# Editing an antibody Fv against a KTSC domain-containing protein

The target was a KTSC domain-containing protein from Alphaproteobacteria.

Target sequence: MPSTAISRIEYEPGTGTLDVRFQDSGRLYRYYDVPERVYAAFRKSVSKGRFFNDHIRDRYDFAHISADGPGRAAA

Starting Fv, with heavy chain (HC) and light chain (LC) each numbered sequentially: VH: EVQLQQSGTVLARPGASVKMSCKASGYTFTSRYLHWVKQRPGQGLEWIGTIFPGDGDTSYNQKFKGKAKLTAVTSASTAYMEVSSLTNEDSAVYYCTRREYGADGLMFYWGQGTSVTVSS VL: DVLMTQTPLSLPVSLGDQASISCRSSQSLLSSLGNNLLEWYLQKPGQSPKLLIYKASNRASGVPDRFSGSGSGTDFTLKISRVEAEDLGVYYCFQHNKGRTFGGGTKLEIK

Structure prediction before any mutation:
């Protein structure tokens, strides 16, 4: 599975909010209460997709935020 | 409905420890941070620390490191705070609180508070 | 540590008055996502604090529209357009951009 499936990552330390945008769908997912140390490891990981699947996807609550539209790079 | 039910009033002697509880219901206990706040009589609010019950991650206000210890028992959906080496300065109401940013904006929940009185 | 300074410490009013409470932080509260991580709380005697405003200007659910928050960066204001008896109590600002710090409180009370 290609690591490029995630096109952008943003993090707000004060709320533990982690925004993840997927390249194929353009969808933005907002994960809540993610510890800063988890974000730091995610940022440094060699494979963003693998790290996400192993450490984030099923561990934290999230919501889907509206996509920017077809073909746009993630924010 | 989210509820945070705290344990009852504690009378304690200087030098002792107190362990108080915060029982959570109405949400997935392991998926969100729980915070603890201190309020001395006639004084403002102080943040003590936070715990993520899902993995036991804690963070403390530097003032309370070594003074407060936060734990959680996930099978009981209950968080605990132990305050050690009690002095008169520890006489306060202690709150557990949870906030949640989500699609419907910020949701917040406070326990009713646990009153601790330290007297000789 | 981020220091939070509230003014005034006490704000005597008559019912129906406008009220304005100031909160200033020693560091910017503007987050990496562009949010001002500042909240306002009201605590009535014998009660837990109740959230009024989050992200500087957003009213929490169930909060009347006579409450409004404004400001950005380091300077923030809570306004009450027409004070009612249920609004009396102690108001706290709270920052959570870097660490977590409450302001010292402002007591809104009858003249």
């Amino acid at each position: 599975m290609p690591s490029t499936a995630i096109s952008r990552i943003e993090y707000e330390p004060g709320t533990g909010t982690l925004d993840v945008r997927f390249q194929d769908s353009g969808r933005l997912y907002r994960y809540y209460d993610v510890p800063e140390r988890v974000y730091a490891a995610f940022r440094k990981s060699v494979s963003k997709g693998r790290f996400f699947n192993d450490h984030i996807r099923d561990r934290y609550d999230f919501a889907h935020i509206s996509a920017d539209g077809p073909g746009r790079a993630a924010a | 409905e989210v509820q945070l039910q705290q344990s009852g009033t504690v009378l304690a002697r200087p030098g002792a420890s107190v362990k108080m509880s915060c029982k959570a219901s109405g949400y997935t206990f392991t998926s969100r941070y729980l915070h603890w706040v201190k309020q001395r009589p006639g004084q403002g609010l102080e943040w003590i620390g936070t715990i993520f019950p899902g993995d036991g991650d804690t963070s403390y206000n530097q003032k309370f490191k070594g003074k407060a210890k936060l734990t959680a028992v996930t099978s009981a959906s209950t968080a605990y705070m132990e305050v050690s080496s009690l002095t008169n300065e520890d006489s306060a109401v202690y709150y557990c609180t949870r906030r949640e940013y989500g699609a419907d904006g910020l949701m917040f929940y406070w326990g009713q508070g646990t009153s601790v009185t330290v007297s000789s | 540590d981020v220091l939070m300074t509230q003014t005034p410490l006490s704000l005597p009013v008559s019912l129906g008055d406008q009220a304005s409470i100031s909160c200033r932080s020693s560091q910017s509260l503007l987050s990496s996502l562009g949010n001002n991580l500042l909240e306002w709380y009201l605590q009535k005697p014998g009660q837990s604090p109740k959230l009024l405003i989050y992200k500087a200007s957003n009213r929490a659910s169930g909060v009347p529209d006579r409450f409004s928050g404004s400001g950005s960066g380091t300077d923030f204001t809570l306004k009450i357009s027409r004070v009612e008896a249920e609004d009396l109590g102690v108001y706290y600002c709270f920052q959570h951009n870097k660490g977590r710090t409450f302001g010292g409180g402002t007591k809104l009370e009858i003249k």

All structures were predicted, and whether an edit strengthened, weakened or maintained binding was decided by computation, not measurement.

## Design 1: HC R32Y/Y33S and LC N97G

In CDR-H1, HC Arg32 formed a salt bridge with target Asp61 and lay against target Tyr32 and Asp33. HC Tyr33 rested on target Asp33 and made a backbone hydrogen bond to it, while LC Asn97 in CDR-L3 only grazed target Gly14.

The modelled interface deteriorated sharply, and the starting Fv remained the parent sequence. The variant could not be placed reliably on the target. Losing a charge pair and an aromatic ring may both have mattered, but the three edits could not be separated.

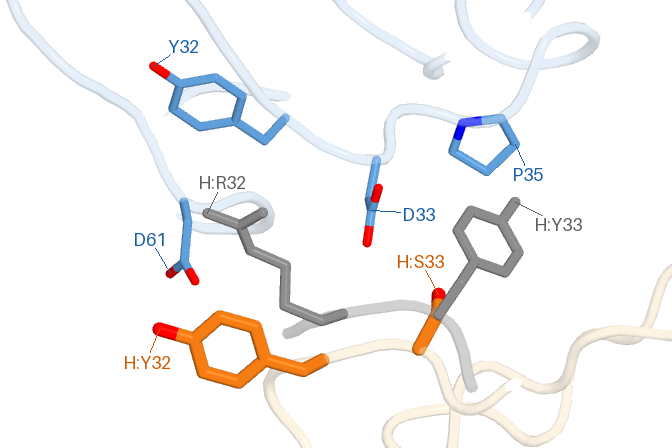
HC R32Y/Y33S overlaid on the parent's pose near target Tyr32, Asp33, Pro35 and Asp61, with old side chains gray, new ones orange and target residues blue. These views use one predicted model apiece and draw its polar contacts as dashes; the text counts only contacts that most of the models share.

## Design 2: HC Y33N

This edit replaced only HC Tyr33, the ring lying against target Asp33, with a small polar amide.

The variant was far less likely to bind, by the model, and was discarded. Again no dependable binding mode emerged. Asparagine keeps the backbone groups needed for the hydrogen bond, so the missing feature was probably the broad side chain.

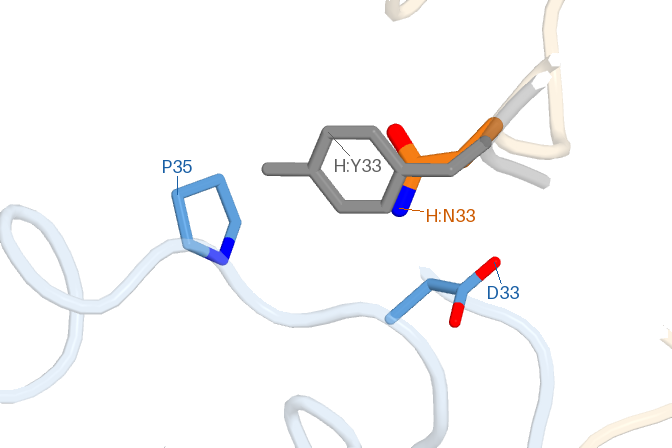
HC Y33N overlaid on the parent's pose, beside target Asp33 and Pro35.

## Design 3: HC A103S

HC Ala103 in CDR-H3 had no persistent contact with the target, and the edit added a hydroxyl to it.

Predicted binding was essentially unchanged, so the parent sequence was retained. The serine did not engage the target either, consistent with its neutral effect here.

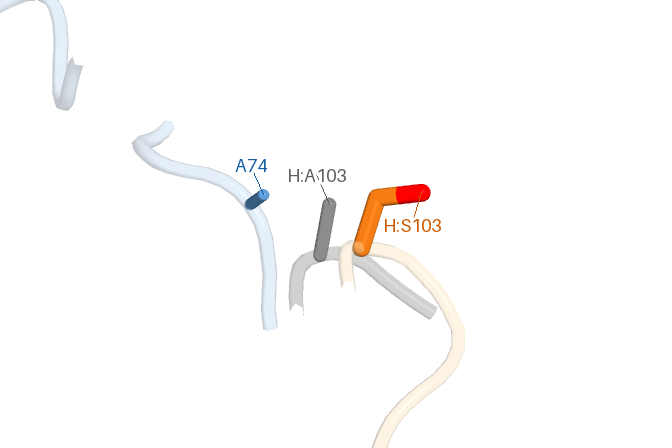
HC A103S shown with target Ala74.

## Design 4: HC S31N/D55F and LC H96L

HC Ser31 hydrogen-bonded to target Asp61, and HC Asp55 in CDR-H2 formed a salt bridge with target Arg37. LC His96 in CDR-L3 hydrogen-bonded to the backbone of target Gly14.

The modelled interface improved, and this design became the parent sequence. HC Phe55 covered target Pro35, Arg37 and Val38 at the start of a helix. LC Leu96 settled against target Thr15, and HC Asn31 brushed target Arg59 and Tyr60. Elsewhere, HC Arg32 gained a hydrogen bond to the backbone of target Arg59 and HC Tyr33 reached target Pro35. HC Asp57 stopped packing against target Arg37 but kept its salt bridge.

Proline, valine and the aliphatic stem of arginine offer a ring a nonpolar surface, and burying it may have outweighed the lost polar bonds. None of the edits was tested alone, so the credit belonged to the set.

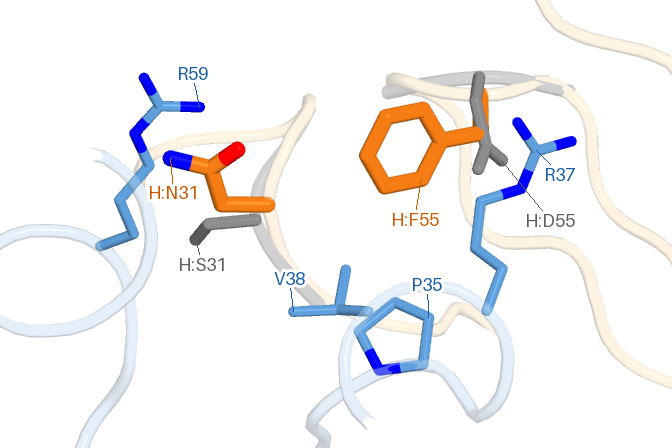
HC D55F and S31N near target Pro35, Arg37, Val38 and Arg59, with the earlier binder overlaid on the new pose.

## Design 5: HC Y33G/F52I/D57S

HC Tyr33 now touched target Asp33 and Pro35. In CDR-H2, HC Phe52 lay against target Pro35 and Tyr60, and HC Asp57 paired with target Arg37.

The combination brought a large predicted loss and was dropped. The model found no convincing placement for it. Both rings that flanked target Pro35 had been removed along with a salt bridge, and any of these losses could have contributed.

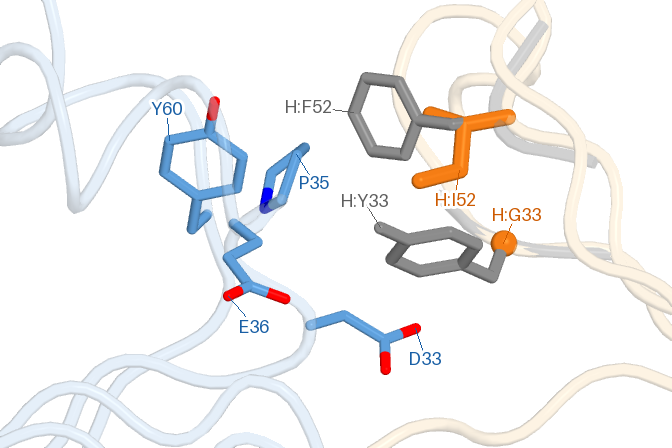
HC F52I and Y33G overlaid on the parent's pose, with target Asp33, Pro35, Glu36 and Tyr60.

## Design 6: HC Y33V

A branched hydrophobic residue took the place of HC Tyr33, which spanned target Asp33 and Pro35.

This variant was expected to be a much weaker binder and was not kept. Its position on the target was uncertain. Together with the asparagine result, this suggested that a short side chain, polar or nonpolar, could not fill the space against this target loop.

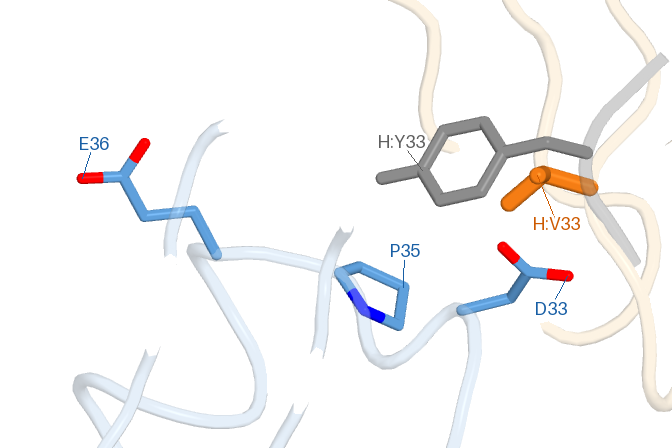
HC Y33V beside target Asp33, Pro35 and Glu36.

## Design 7: HC Y101I

HC Tyr101 in CDR-H3 rested against target Tyr32, and the edit exchanged its ring for an aliphatic side chain.

The change was computed to be strongly unfavorable, leaving the parent sequence in place. No reliable complex was obtained. Isoleucine is hydrophobic but lacks the flat face, reach and hydroxyl of tyrosine, so hydrophobicity alone was apparently insufficient.

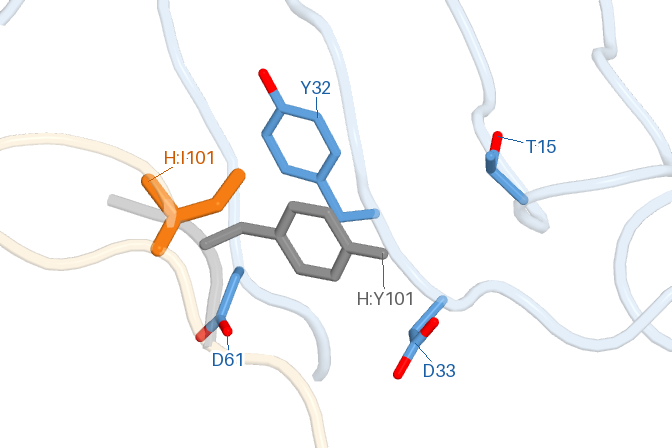
HC Y101I overlaid on the parent's pose, among target Thr15, Tyr32, Asp33 and Asp61.

## Design 8: LC L33S/L37Q/R100L

In CDR-L1, LC Leu33 lay across target Glu10, Glu12, Thr17 and Asp19, and LC Leu37 touched target Glu12 and Thr15. LC Arg100 in CDR-L3 hydrogen-bonded to the backbone of target Gly14.

The modelled interface deteriorated greatly, and the edits were rejected. LC Ser33 hydrogen-bonded to target Glu12, LC Gln37 touched only that glutamate, and LC Leu100 made no lasting contact.

The binder also shifted. HC Arg32 gained contact with target Asp33 but lost its bond to target Arg59, HC Tyr33 left target Pro35, and LC Ser31 no longer packed against target Glu12. The light-chain residues, as a group, probably helped hold the heavy chain in position.

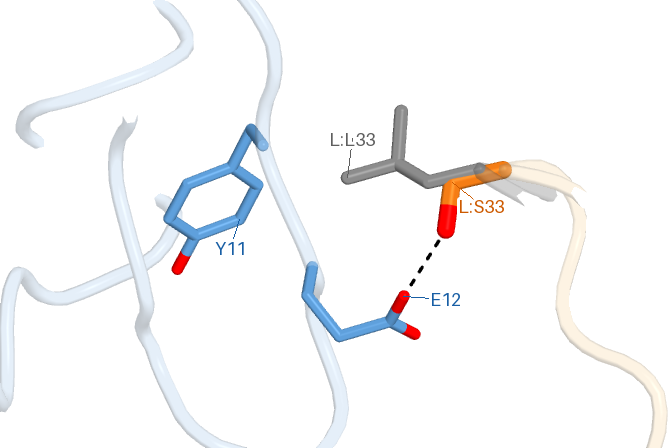
LC L33S near target Tyr11 and Glu12, with the earlier binder overlaid on the new pose.

## Design 9: HC R32V

HC Arg32 held the target's loop through a salt bridge to Asp61 and a hydrogen bond to the backbone of Arg59.

With valine there, the Fv was less likely to bind, by the model, and the parent sequence kept its arginine. HC Val32 merely skimmed target Asp33. Having neither a charge nor a side-chain donor, it could replace neither interaction, which likely explained the loss.

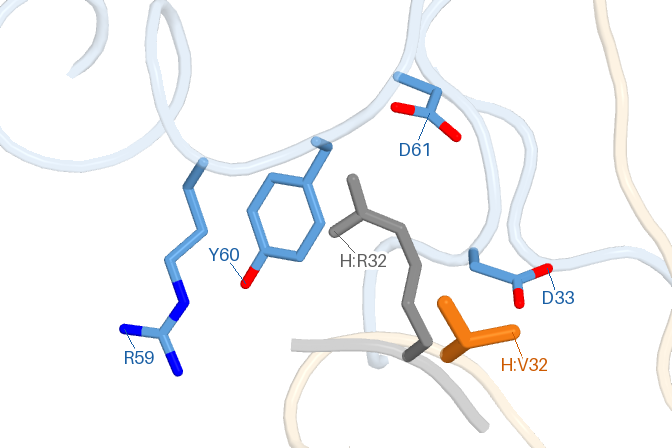
HC R32V with target Asp33, Arg59, Tyr60 and Asp61.

## Design 10: HC Y33R

This edit put a long, positively charged side chain in place of HC Tyr33, next to target Asp33 and Pro35.

The result was a predicted loss, though milder than with asparagine or valine, and it was not carried forward. HC Arg33 lay against target Asp33 and formed a salt bridge with it, but did not touch target Pro35. Length and charge seemed to compensate only partly for the ring.

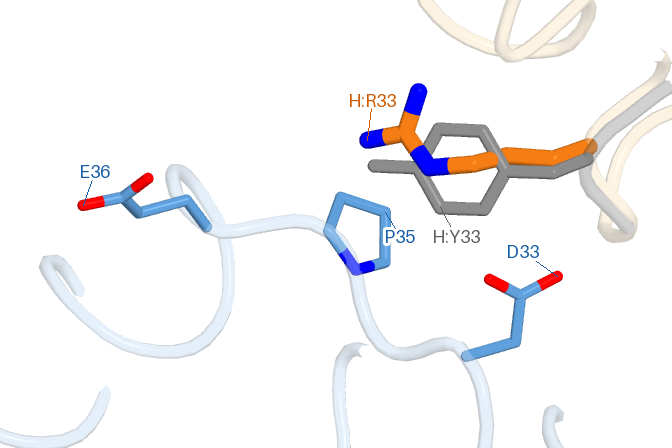
HC Y33R beside target Asp33, Pro35 and Glu36.

## Design 11: HC D57I/R98S and LC L33R

HC Asp57 paired with target Arg37, and HC Arg98 in CDR-H3 lightly touched target Asp61. LC Leu33 covered the patch of target Glu10, Glu12, Thr17 and Asp19.

The variant was expected to be a far weaker binder and was set aside. It had no trustworthy pose from which to read contacts. An arginine might seem suited to that acidic patch, but any benefit was impossible to see with two charged heavy-chain residues removed at the same time.

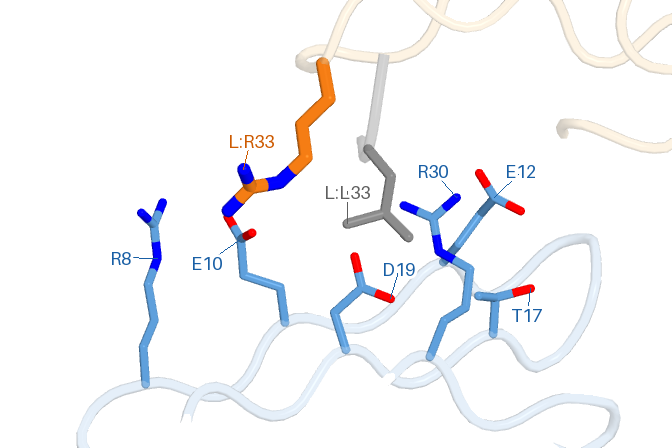
LC L33R overlaid on the parent's pose, near target Arg8, Glu10, Glu12, Thr17, Asp19 and Arg30.

## Design 12: HC D57Y

Tyrosine replaced HC Asp57, the salt-bridge partner of target Arg37.

A large predicted loss followed, so the aspartate stayed. HC Tyr57 found no stable contact, and across the interface LC Leu33 lost target Asp19 while LC Leu96 lost target Thr15. With HC position 55 already a phenylalanine, Asp57 was probably needed as the remaining counter-charge for target Arg37.

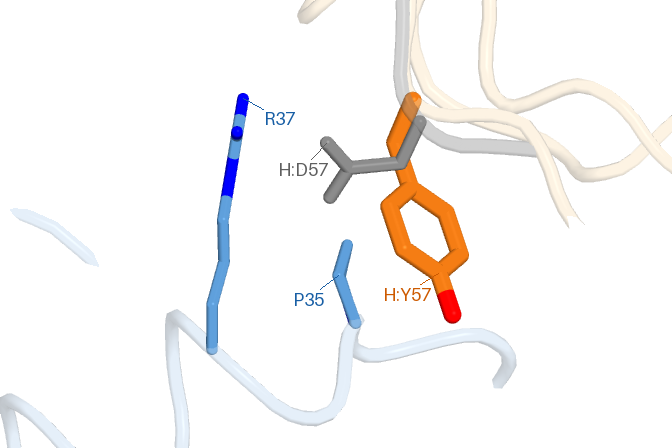
HC D57Y with target Pro35 and Arg37.

## Design 13: LC L37M

LC Leu37, which lay against target Glu12 and Thr15, was exchanged for the similarly sized methionine.

This conservative edit was computed to be highly unfavorable and was discarded. LC Met37 kept the contact with target Thr15 but lost Glu12. Branched leucine may have fitted better than a flexible straight chain, although the small change in contacts did not fully explain so large an effect.

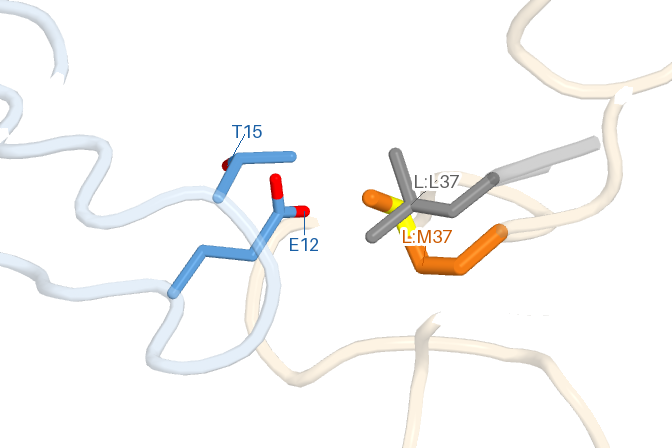
LC L37M beside target Glu12 and Thr15.

## Design 14: LC L33H

A polar ring replaced LC Leu33 over target Glu10, Glu12, Thr17 and Asp19.

By the model, binding was about as likely as before, and the parent sequence was left as it was. LC His33 lay along the target strand from Glu10 through Tyr11 to Glu12, while LC Ser32 lost its hydrogen bond to the backbone of target Tyr11. The gains and losses may have balanced, suggesting some tolerance at this position.

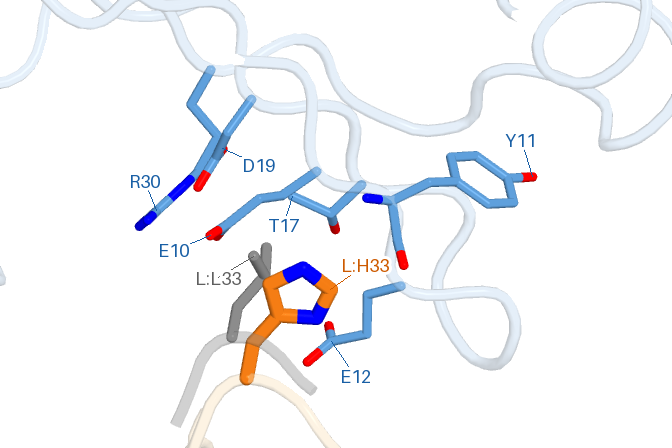
LC L33H with target Glu10, Tyr11, Glu12, Thr17, Asp19 and Arg30.

## Design 15: HC A103S

The edit from Design 3 was now made in the parent sequence from Design 4, where HC Ala103 still lacked any consistent target contact.

The modelled interface improved, and the serine was carried forward. HC Ser103 made no consistent contact either, so contacts did not explain the gain. An indirect effect on CDR-H3 that depended on the background was possible, as was variation between predictions.

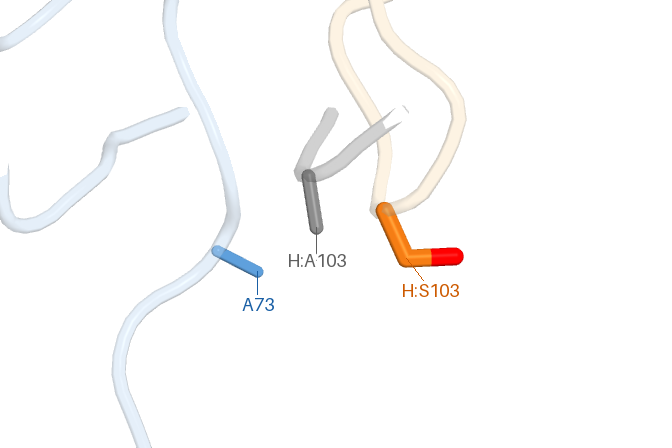
HC A103S shown with target Ala73.

## Design 16: HC D57E

This edit lengthened HC Asp57, the partner of target Arg37, by one methylene while keeping its charge.

The variant was expected to be a weaker binder and was not adopted. HC Glu57 only grazed target Pro35 and Arg37, and the salt bridge was gone. The loss was smaller than with tyrosine, but the position appeared to need the reach of aspartate as well as its charge.

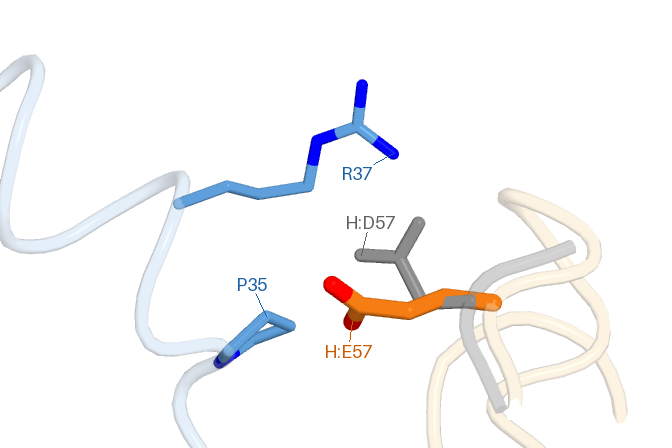
HC D57E beside target Pro35 and Arg37.

## Design 17: HC N31F and LC N58Y/R100I

HC Asn31 brushed target Arg59 and Tyr60, LC Asn58 in CDR-L2 had no regular contact, and LC Arg100 bonded to the backbone of target Gly14.

The modelled interface deteriorated severely, and the parent sequence stood. HC Phe31 leaned on target Arg59, but neither LC Tyr58 nor LC Ile100 engaged the target. HC Arg32 lost its bond to target Arg59, and HC Tyr33 traded its contact with target Pro35 for a backbone hydrogen bond to target Asp33.

As in Design 8, replacing LC Arg100 coincided with these two heavy-chain losses. That hinted at an anchoring role, although the arginine was never changed alone.

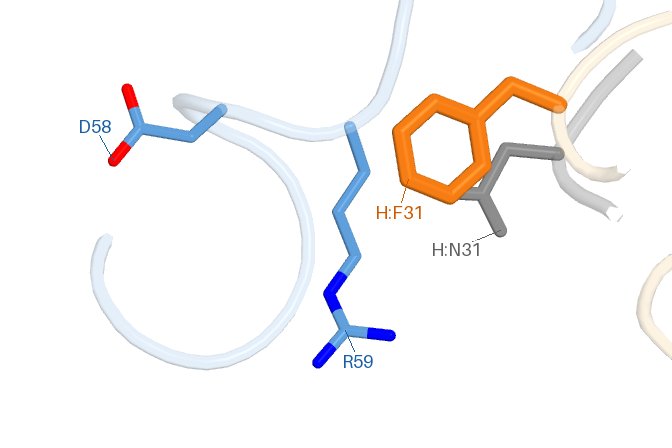
HC N31F near target Asp58 and Arg59.

## Design 18: HC G102S

HC Gly102, between Tyr101 and Ser103 in CDR-H3, had no sustained contact with the target.

Serine there gave a predicted gain and entered the parent sequence. HC Ser102 lightly touched target Tyr32, Phe62 and Ala63, as well as Ala74 and Ala75 at the C-terminus. LC Lys55 also gained a hydrogen bond to the backbone of target Ala75. The small side chain may have filled a gap or stiffened the loop, helping the target's tail settle against the Fv.

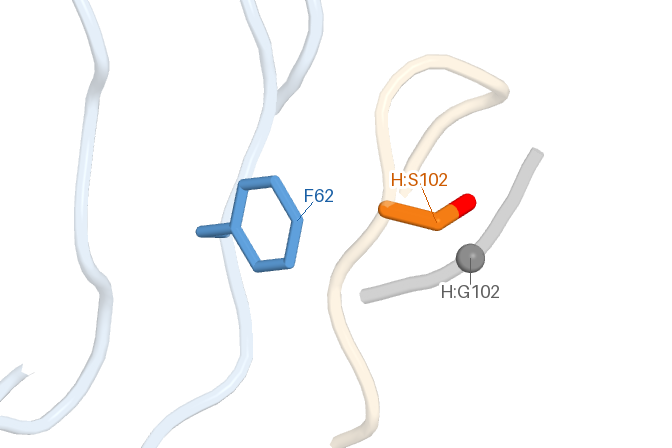
HC G102S beside target Phe62.

## The final design and what this target wants

Design 18 was the best overall and was expected to be a much stronger binder than the starting Fv, with a confidently modelled interface. It carried HC S31N/D55F/G102S/A103S and LC H96L.

Final sequence: VH: EVQLQQSGTVLARPGASVKMSCKASGYTFTNRYLHWVKQRPGQGLEWIGTIFPGFGDTSYNQKFKGKAKLTAVTSASTAYMEVSSLTNEDSAVYYCTRREYSSDGLMFYWGQGTSVTVSS VL: DVLMTQTPLSLPVSLGDQASISCRSSQSLLSSLGNNLLEWYLQKPGQSPKLLIYKASNRASGVPDRFSGSGSGTDFTLKISRVEAEDLGVYYCFQLNKGRTFGGGTKLEIK

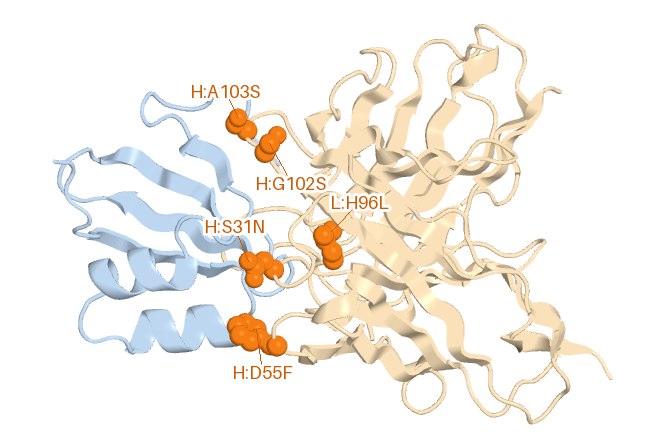
The whole final complex, with the target pale blue, the binder pale orange and side chains that differ from the start as orange spheres.

On the heavy chain, the predictions favored aromatic rings against the target's loops and helix edge. HC Tyr33, Phe52 and Phe55 surrounded target Pro35, and HC Tyr101 lay against target Tyr32. Single edits supported both tyrosines, whereas the phenylalanines were tested only in combinations. Well-placed charges were also favored: HC Asp57 for target Arg37, and HC Arg32 for target Asp61, which HC Arg98 also paired with in the final model. Serines suited HC positions 102 and 103, the latter for no clear reason.

On the light chain, the favored design held target Glu12 with hydrogen bonds from LC Ser31 and Asn35, and the backbones of target Tyr11 and Gly14 with LC Ser32 and Arg100. LC Leu37 and Leu96 lay against target Thr15, and LC position 33 accepted leucine or histidine along the acidic strand. LC Tyr54 and Lys55 bonded to the target's tail, though the lysine sat close to the like charge of target Arg30.

The predictions argued against short side chains at HC positions 32 and 33, isoleucine at HC 101 and, less certainly, aliphatic replacements for LC Arg100. Even the conservative HC D57E and LC L37M were computed to be unfavorable, so this target appeared to require the shape and reach of each side chain as well as its chemistry.